A tryptophan on a loop, with a glutamate beside it, is the landmark of one surface of MLP-like protein 328 (MLP328) from Arabidopsis thaliana. This protein is the target, and the binder is an antibody Fv.

Target sequence: MATSGTYVTEVPLKGSAEKHYKRWRSENHLFPDAIGHHIQGVTIHDGEWDSHGAIKIWNYTCDGKPEVFKERREIDDENMAVTFRGLEGHVMEQLKVYDVIFQFIQKSPDDIICKITMIWEKQNDDMPEPSNYMKFVKSLAADMDDHVLKA

Starting antibody: VH: EVQLVQSGAEVKKPGSSVKVSCKASGGTFSSYAIGWVRQAPGQGLEWMGGIIPIFGTADYAQKFQGRVTITADESTTTAYMELSGLTSDDTAVYYCARELYSWGYGMDVWGQGTTVTVSS VL: EIVLTQSPDFQSVTPKEKVTITCRASQSIGSYLHWYQQKPDQPPKLLIKYASQSFSGVPSRFSGSGSGTDFTLTINGLEAEDAGTYYCHQSSSLPYTFGPGTKVDIK

Computed backbone of the complex, before any changes:
Amino acid sequence: MATSGTYVTEVPLKGSAEKHYKRWRSENHLFPDAIGHHIQGVTIHDGEWDSHGAIKIWNYTCDGKPEVFKERREIDDENMAVTFRGLEGHVMEQLKVYDVIFQFIQKSPDDIICKITMIWEKQNDDMPEPSNYMKFVKSLAADMDDHVLKA
Amino acid sequence: EVQLVQSGAEVKKPGSSVKVSCKASGGTFSSYAIGWVRQAPGQGLEWMGGIIPIFGTADYAQKFQGRVTITADESTTTAYMELSGLTSDDTAVYYCARELYSWGYGMDVWGQGTTVTVSS
Amino acid sequence: EIVLTQSPDFQSVTPKEKVTITCRASQSIGSYLHWYQQKPDQPPKLLIKYASQSFSGVPSRFSGSGSGTDFTLTINGLEAEDAGTYYCHQSSSLPYTFGPGTKVDIK
Repeated sequence: MATSGTYVTEVPLKGSAEKHYKRWRSENHLFPDAIGHHIQGVTIHDGEWDSHGAIKIWNYTCDGKPEVFKERREIDDENMAVTFRGLEGHVMEQLKVYDVIFQFIQKSPDDIICKITMIWEKQNDDMPEPSNYMKFVKSLAADMDDHVLKA
Repeated sequence: EVQLVQSGAEVKKPGSSVKVSCKASGGTFSSYAIGWVRQAPGQGLEWMGGIIPIFGTADYAQKFQGRVTITADESTTTAYMELSGLTSDDTAVYYCARELYSWGYGMDVWGQGTTVTVSS
Repeated sequence: EIVLTQSPDFQSVTPKEKVTITCRASQSIGSYLHWYQQKPDQPPKLLIKYASQSFSGVPSRFSGSGSGTDFTLTINGLEAEDAGTYYCHQSSSLPYTFGPGTKVDIK
């Protein structure tokens, strides 16, 4: 079993890559209203909603369990990509490295791909690989799709 | 139903410290924030700091940095606030309060308050 | 840290009349402003969350409005039981801060 790795997946979405990117980059305060069964809250710990290097705290439910996660984000506007670098939380008890990159790529006028890259390293060999967290973040992207068009 | 029950009133001498406990029941203790708010007689509310238990570290208002220590014990679902170097200006009611999920959602459950009196 | 101010410091109001309390933030806090009522010798009680959302069990005469830096709590038809002190609270950024309070008395 690998002690570190990288998961990559693509989630097909509709509409504008720029609008989807803006939601993930700058508008995390809208997540509880849009996908409240997954994300119950997002709070600024440091910085602003749209700041490179901001620290935010996420309250979410993964596999029926409420969890909390603190991340520092990195913004790459040229590639329409935002990286959430794990700092603290339930996931960090399993992983000592947990970085999730969301990149939005326009494929045609109405079709986009959200490319999700998860870079991880286990706390120790006894910890499971984070496939449950990959499944979770895929569902966030998929379920947010309808709500970006209506905003 | 979440409830917060605080330790009893204390009378302290100047220069000593006080440790107030806040026992939570209900909800998922590890994931929601516990804040500490004090109120001097006839005065307004003053946020001292708070903790999300799973993080293990607290955030403090600048006024209290260096004098206050906030901790949480997940096994007993109890948060603690310890204030050191007490003066008569620290005479107040000390509340613990929780937010429903974590920071940012308002303090929906409050403890009954713990009166701390500092006198010589 | 974010400073909240409240106006007025004190109101004495005839029953059934309208009470308006304002809260101003030193920087934008979006809608992350909450209102509390406190009666003597009691802990505060949450009235309004997210600027305008009534908390469970709060009478409909209480409403909140505003976003950004300027917020208003309105009591439309003051009742005797509404006497007390009202605080705004921002939760946009740590550390949390409270407004200084507005005392409301019945004439």

All structures and binding outcomes here are computational estimates, and none has been measured. Residues are numbered sequentially along each chain, not by an antibody scheme. Each candidate is made from and compared with the working design, the best so far, beginning with the starting antibody.

## Candidate 1

What follows from mutating heavy-chain Glu99 to Tyr and light-chain Ser93 to Arg?

The candidate is just as poor a predicted binder as the starting antibody. Neither can be placed reliably on the target, so there are no dependable contacts to compare. The starting antibody remains the working design.

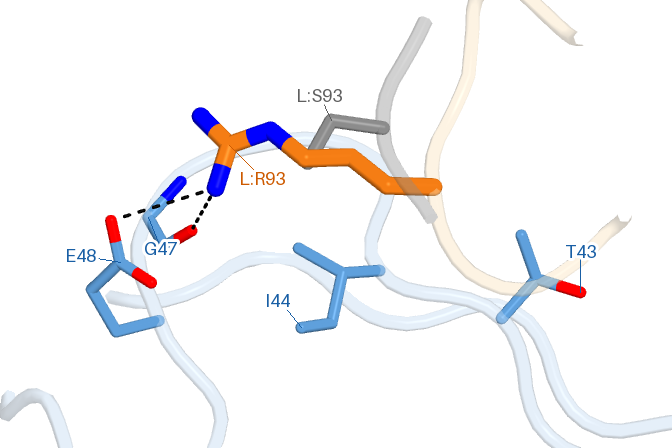
Light-chain Ser93 to Arg, with the old side chain gray, the new one orange, and target Thr43, Ile44, Gly47 and Glu48 blue. Each close-up shows one of several predicted models, with close polar atoms joined by dashes; some don't hold up in repeat predictions, and the text doesn't count them.

## Candidate 2

How does heavy-chain Ser30 to Leu fare?

Predicted binding stays equally poor. Replacing a small polar side chain in CDR-H1 with a hydrophobic one still yields no convincing complex, and the mutation is dropped.

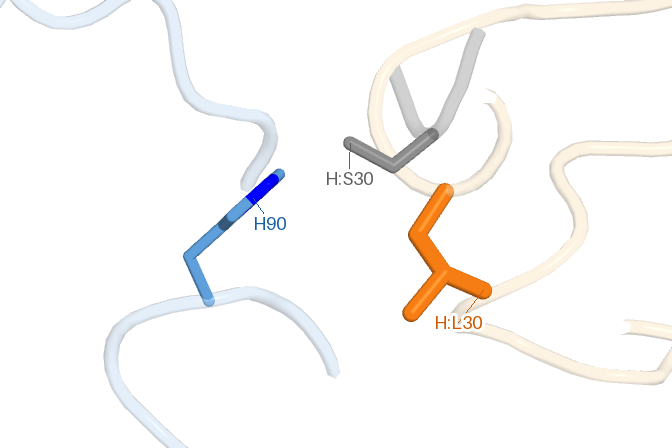
Heavy-chain Ser30 to Leu, with target His90.

## Candidate 3

What does heavy-chain Gly104 to Arg do?

It is predicted to strengthen binding greatly. The antibody now takes a defined position, in which this CDR-H3 arginine forms a salt bridge with target Asp33 and rests against target Pro32 and Gln40. Glycine has no side chain to offer, so arginine's reach and positive charge plausibly supply an anchor. This becomes the working design.

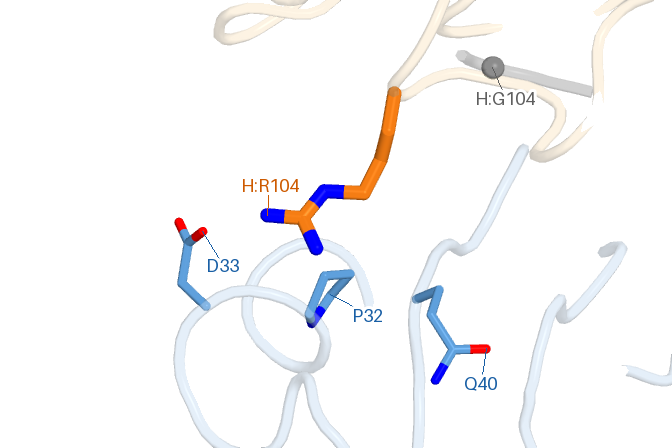
Heavy-chain Gly104 to Arg, with target Pro32, Asp33 and Gln40 and the old binder laid onto the new pose.

## Candidate 4

What comes of combining heavy-chain Ser102 to Gly, light-chain Gly30 to Ser and light-chain Ser93 to Arg?

Expected affinity hardly moves. In CDR-L3, Ser93 only grazed target Thr43 and Ile44, whereas arginine lies against Ile44, hydrogen-bonds to the target's Gly47 backbone and pairs with its Glu48. Light-chain Ser30 gains contact with target His29. Heavy-chain position 102 trades a hydrogen bond to target Thr43 for a backbone bond with target Val42. Heavy-chain contacts are both gained and lost elsewhere, and the losses may offset the gains. Nothing is carried forward.

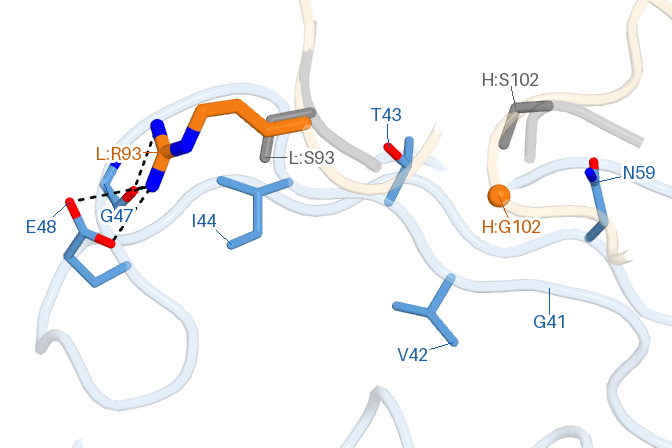
Heavy-chain Ser102 to Gly and light-chain Ser93 to Arg, with target residues including Val42, Thr43, Ile44 and Glu48.

## Candidate 5

How does heavy-chain Ser102 to Tyr compare?

It is a far poorer predicted binder. Serine hydrogen-bonded to target Thr43, but with tyrosine no reliable complex emerges. The large ring may not fit where CDR-H3 meets the target's strands. Serine stays.

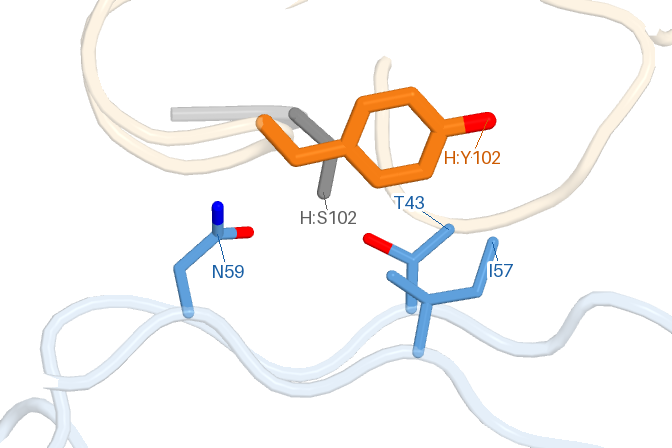
Heavy-chain Ser102 to Tyr, with target Thr43, Ile57 and Asn59.

## Candidate 6

What happens with heavy-chain Leu100 to Ser and Ser102 to Gly?

The pair is expected to reduce affinity sharply and is discarded. The antibody loses its defined placement. Leu100 had no stable contact with the target, and the Ser102 hydrogen bond to target Thr43 was dispensable in candidate 4, so direct contacts do not explain the drop. Together the mutations may unsettle CDR-H3 in this version of the antibody.

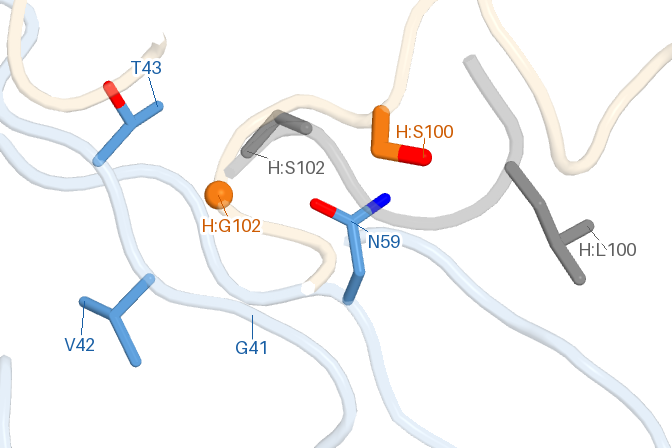
Heavy-chain Ser102 to Gly and Leu100 to Ser, with target Gly41, Val42, Thr43 and Asn59 and the old binder laid onto the new pose.

## Candidate 7

What is the effect of heavy-chain Glu99 to Tyr with Ser102 to Gly?

The candidate roughly matches the working design in silico and is not kept. Neither residue at position 99 engages the target steadily. Gly102 gives up the bond to target Thr43 and bonds through its backbone to target Asn59. CDR-H1 gains contacts, while heavy-chain Trp103 leaves target Gly41 and Val42.

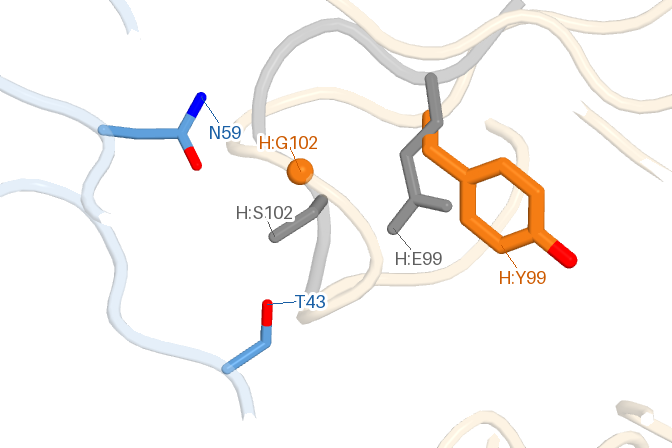
Heavy-chain Ser102 to Gly and Glu99 to Tyr, with target Thr43 and Asn59.

## Candidate 8

How do heavy-chain Ile54 to His and Leu100 to Gln perform?

They are predicted to weaken binding. Ile54, in CDR-H2, sat against target Gly89, His90 and Glu93. Histidine keeps these neighbours, adds hydrogen bonds to them and reaches target Val68. Gln100, like leucine, makes no lasting contact, but heavy-chain Tyr101 and Trp103 lose packing along target Gln40 to Val42. New hydrogen bonds may not repay the cost of taking polar groups out of water, though neither mutation can be blamed alone. Both are dropped.

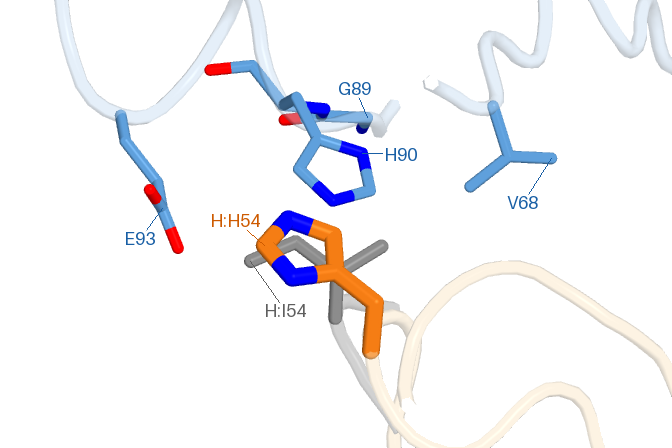
Heavy-chain Ile54 to His, with target Val68, Gly89, His90 and Glu93.

## Candidate 9

What results from heavy-chain Ser30 to Arg, Ser102 to Gly and Arg104 to Ser, plus light-chain Ser93 to Arg?

This set outperforms the working design in silico and replaces it. Heavy-chain position 30 exchanges a hydrogen bond to target His90 for a salt bridge with target Glu93. Light-chain Arg93 again engages target Ile44, Gly47 and Glu48. Heavy-chain position 104 surrenders its bridge to target Asp33, and the serine instead touches target Gly41 and hydrogen-bonds to Thr43 and Asn59. Heavy-chain Gly102 only brushes that asparagine.

Charge pairs at separate acidic spots, with small residues against the strands, seem to suit this surface, although no single mutation can claim the gain.

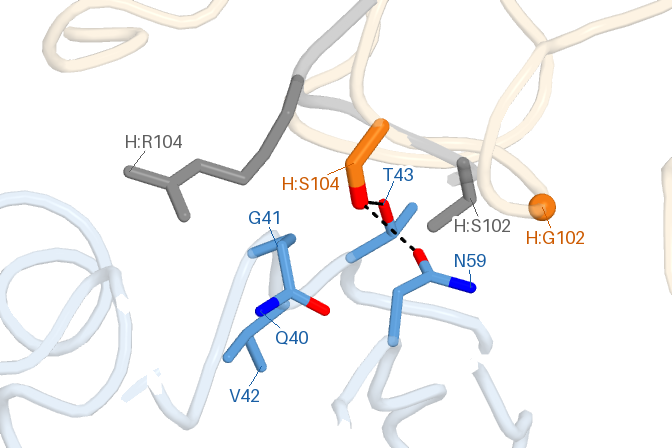
Heavy-chain Arg104 to Ser and Ser102 to Gly, with target Gln40 through Thr43 and Asn59 and the old binder laid onto the new pose.

## Candidate 10

Where do heavy-chain Glu99 to Tyr and Leu100 to Ser lead?

Predicted binding is about the same. Neither position holds onto the target before or after. Neighbouring Tyr101 gains hydrogen bonds to target Gln40 and the Tyr60 backbone while losing its bond to target Asn59, which suggests an even trade. The working design stands.

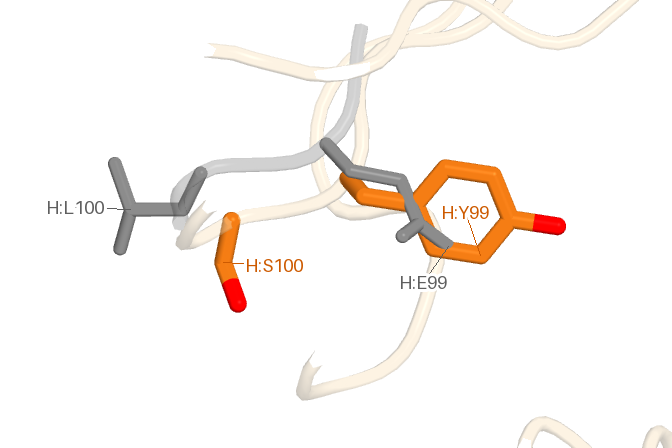
Heavy-chain Glu99 to Tyr and Leu100 to Ser, with no target residue close enough to draw.

## Candidate 11

What does heavy-chain Leu100 to Ser do alone?

It leaves expected affinity essentially unchanged and is not adopted. The position still lacks a steady target partner, and other contacts merely reshuffle. Heavy-chain Ser100 and Gly102, the pair that fared so badly in candidate 6, coexist here, so their effect apparently depends on the surrounding sequence.

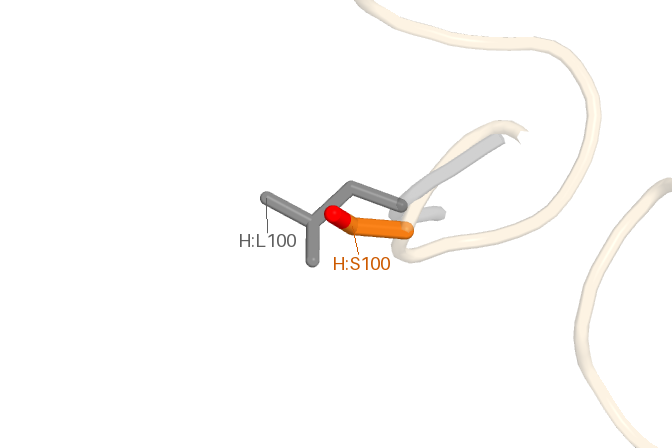
Heavy-chain Leu100 to Ser, with no target residue near enough to show.

## Candidate 12

How does the antibody respond to heavy-chain Gly50 to Trp and light-chain Ser31 to Arg?

These mutations are expected to enhance affinity, and both are carried forward. In CDR-H2, tryptophan reaches hydrophobic target Ile57, where glycine had no stable contact. In CDR-L1, arginine turns a glancing contact with target Asp33 into a salt bridge, restoring the positive partner that aspartate lost in candidate 9. Either or both may outweigh the contacts lost elsewhere, including light-chain packing against target Pro32 and Val42.

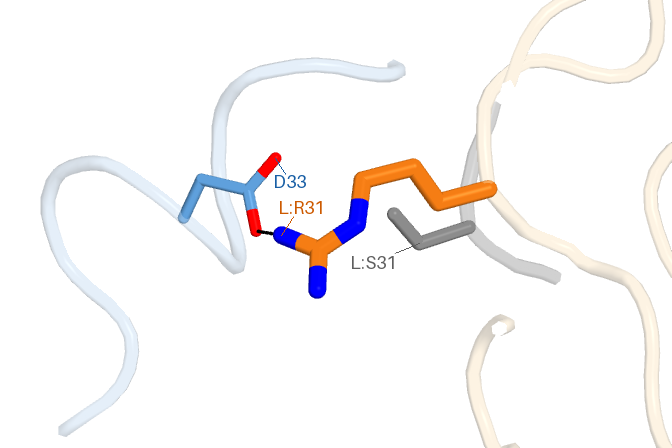
Light-chain Ser31 to Arg, with target Asp33.

## Candidate 13

What follows from heavy-chain Glu99 to Tyr with light-chain Gly30 to Ser?

The result is a better predicted binder and becomes the working design. Light-chain Ser30 meets target His29, which glycine did not, while heavy-chain position 99 still has no steady contact. Heavy-chain Phe55, Tyr101 and Trp103 gain packing against target Phe69, Gln40 and Thr43, respectively, and heavy-chain Trp50 leaves target Ile57. Both mutations appeared earlier in candidates that brought no gain, so the benefit may come from a subtle resettling of this particular interface.

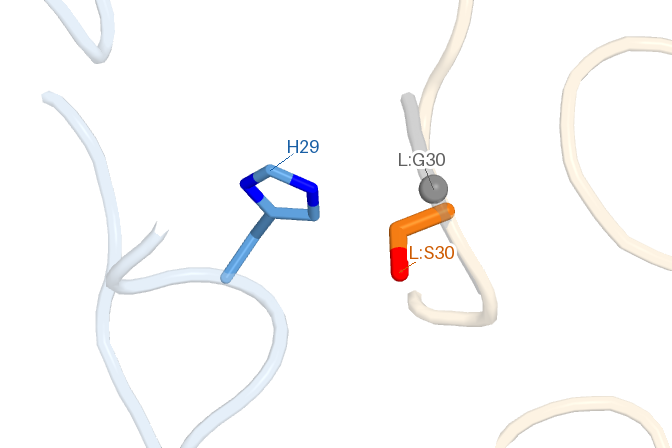
Light-chain Gly30 to Ser, with target His29.

## Candidate 14

What is the effect of heavy-chain Thr57 to Tyr?

It underperforms slightly in silico and is not kept. The CDR-H2 threonine scarcely reached target Glu88, whereas tyrosine lies against it and hydrogen-bonds to target Lys70. However, heavy-chain Phe55 loses contact with target Phe69, so the larger ring may gain its contacts at a neighbour's expense.

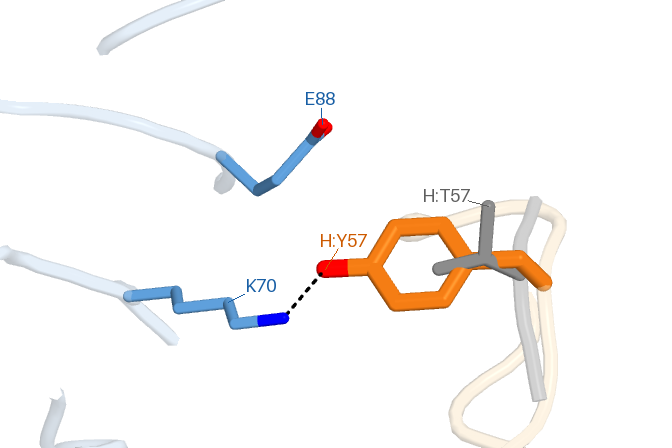
Heavy-chain Thr57 to Tyr, with target Lys70 and Glu88.

## What the predictions favor

Candidate 13 is the best overall and a far better predicted binder than the starting antibody. It carries heavy-chain Arg30, Trp50, Tyr99, Gly102 and Ser104, with light-chain Ser30, Arg31 and Arg93.

Final antibody: VH: EVQLVQSGAEVKKPGSSVKVSCKASGGTFRSYAIGWVRQAPGQGLEWMGWIIPIFGTADYAQKFQGRVTITADESTTTAYMELSGLTSDDTAVYYCARYLYGWSYGMDVWGQGTTVTVSS VL: EIVLTQSPDFQSVTPKEKVTITCRASQSISRYLHWYQQKPDQPPKLLIKYASQSFSGVPSRFSGSGSGTDFTLTINGLEAEDAGTYYCHQSSRLPYTFGPGTKVDIK

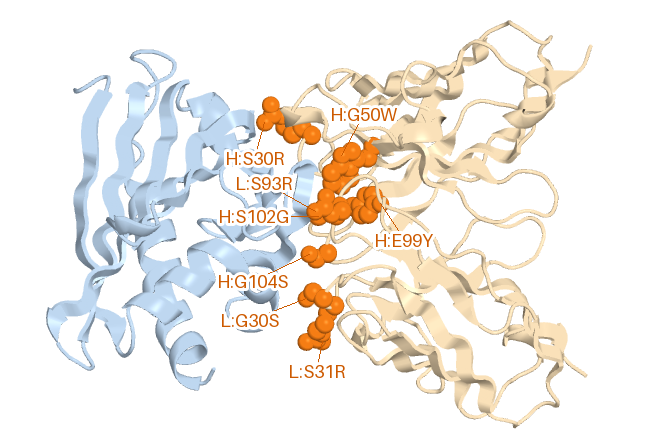
The whole final complex, with the target pale blue, the binder pale orange and side chains that differ from the start as orange spheres.

The predictions favor arginines facing the target's acidic residues: heavy-chain 30 opposite Glu93, light-chain 31 opposite Asp33 and light-chain 93 opposite Glu48. Each arrived with other mutations, so their individual worth is uncertain.

Hydrophobic and aromatic side chains supply much of the modelled packing. Heavy-chain Ile52, Ile54, Phe55 and Trp103 cover the target around Ile57, Val68 and His90, while light-chain Tyr32 meets target His29 and the loop tryptophan, Trp49. The backbone of light-chain Ser91, Ser92 and Leu94 hydrogen-bonds along the target strand at Thr43 and Ile44.

Heavy-chain 102 is best kept small, and serine suits heavy-chain 104 once arginines provide anchors elsewhere. The predictions argue against tyrosine at heavy-chain 102, against heavy-chain His54 combined with Gln100 and, mildly, against tyrosine at heavy-chain 57. They also caution against assuming that extra hydrogen bonds will help when existing packing is lost along the way.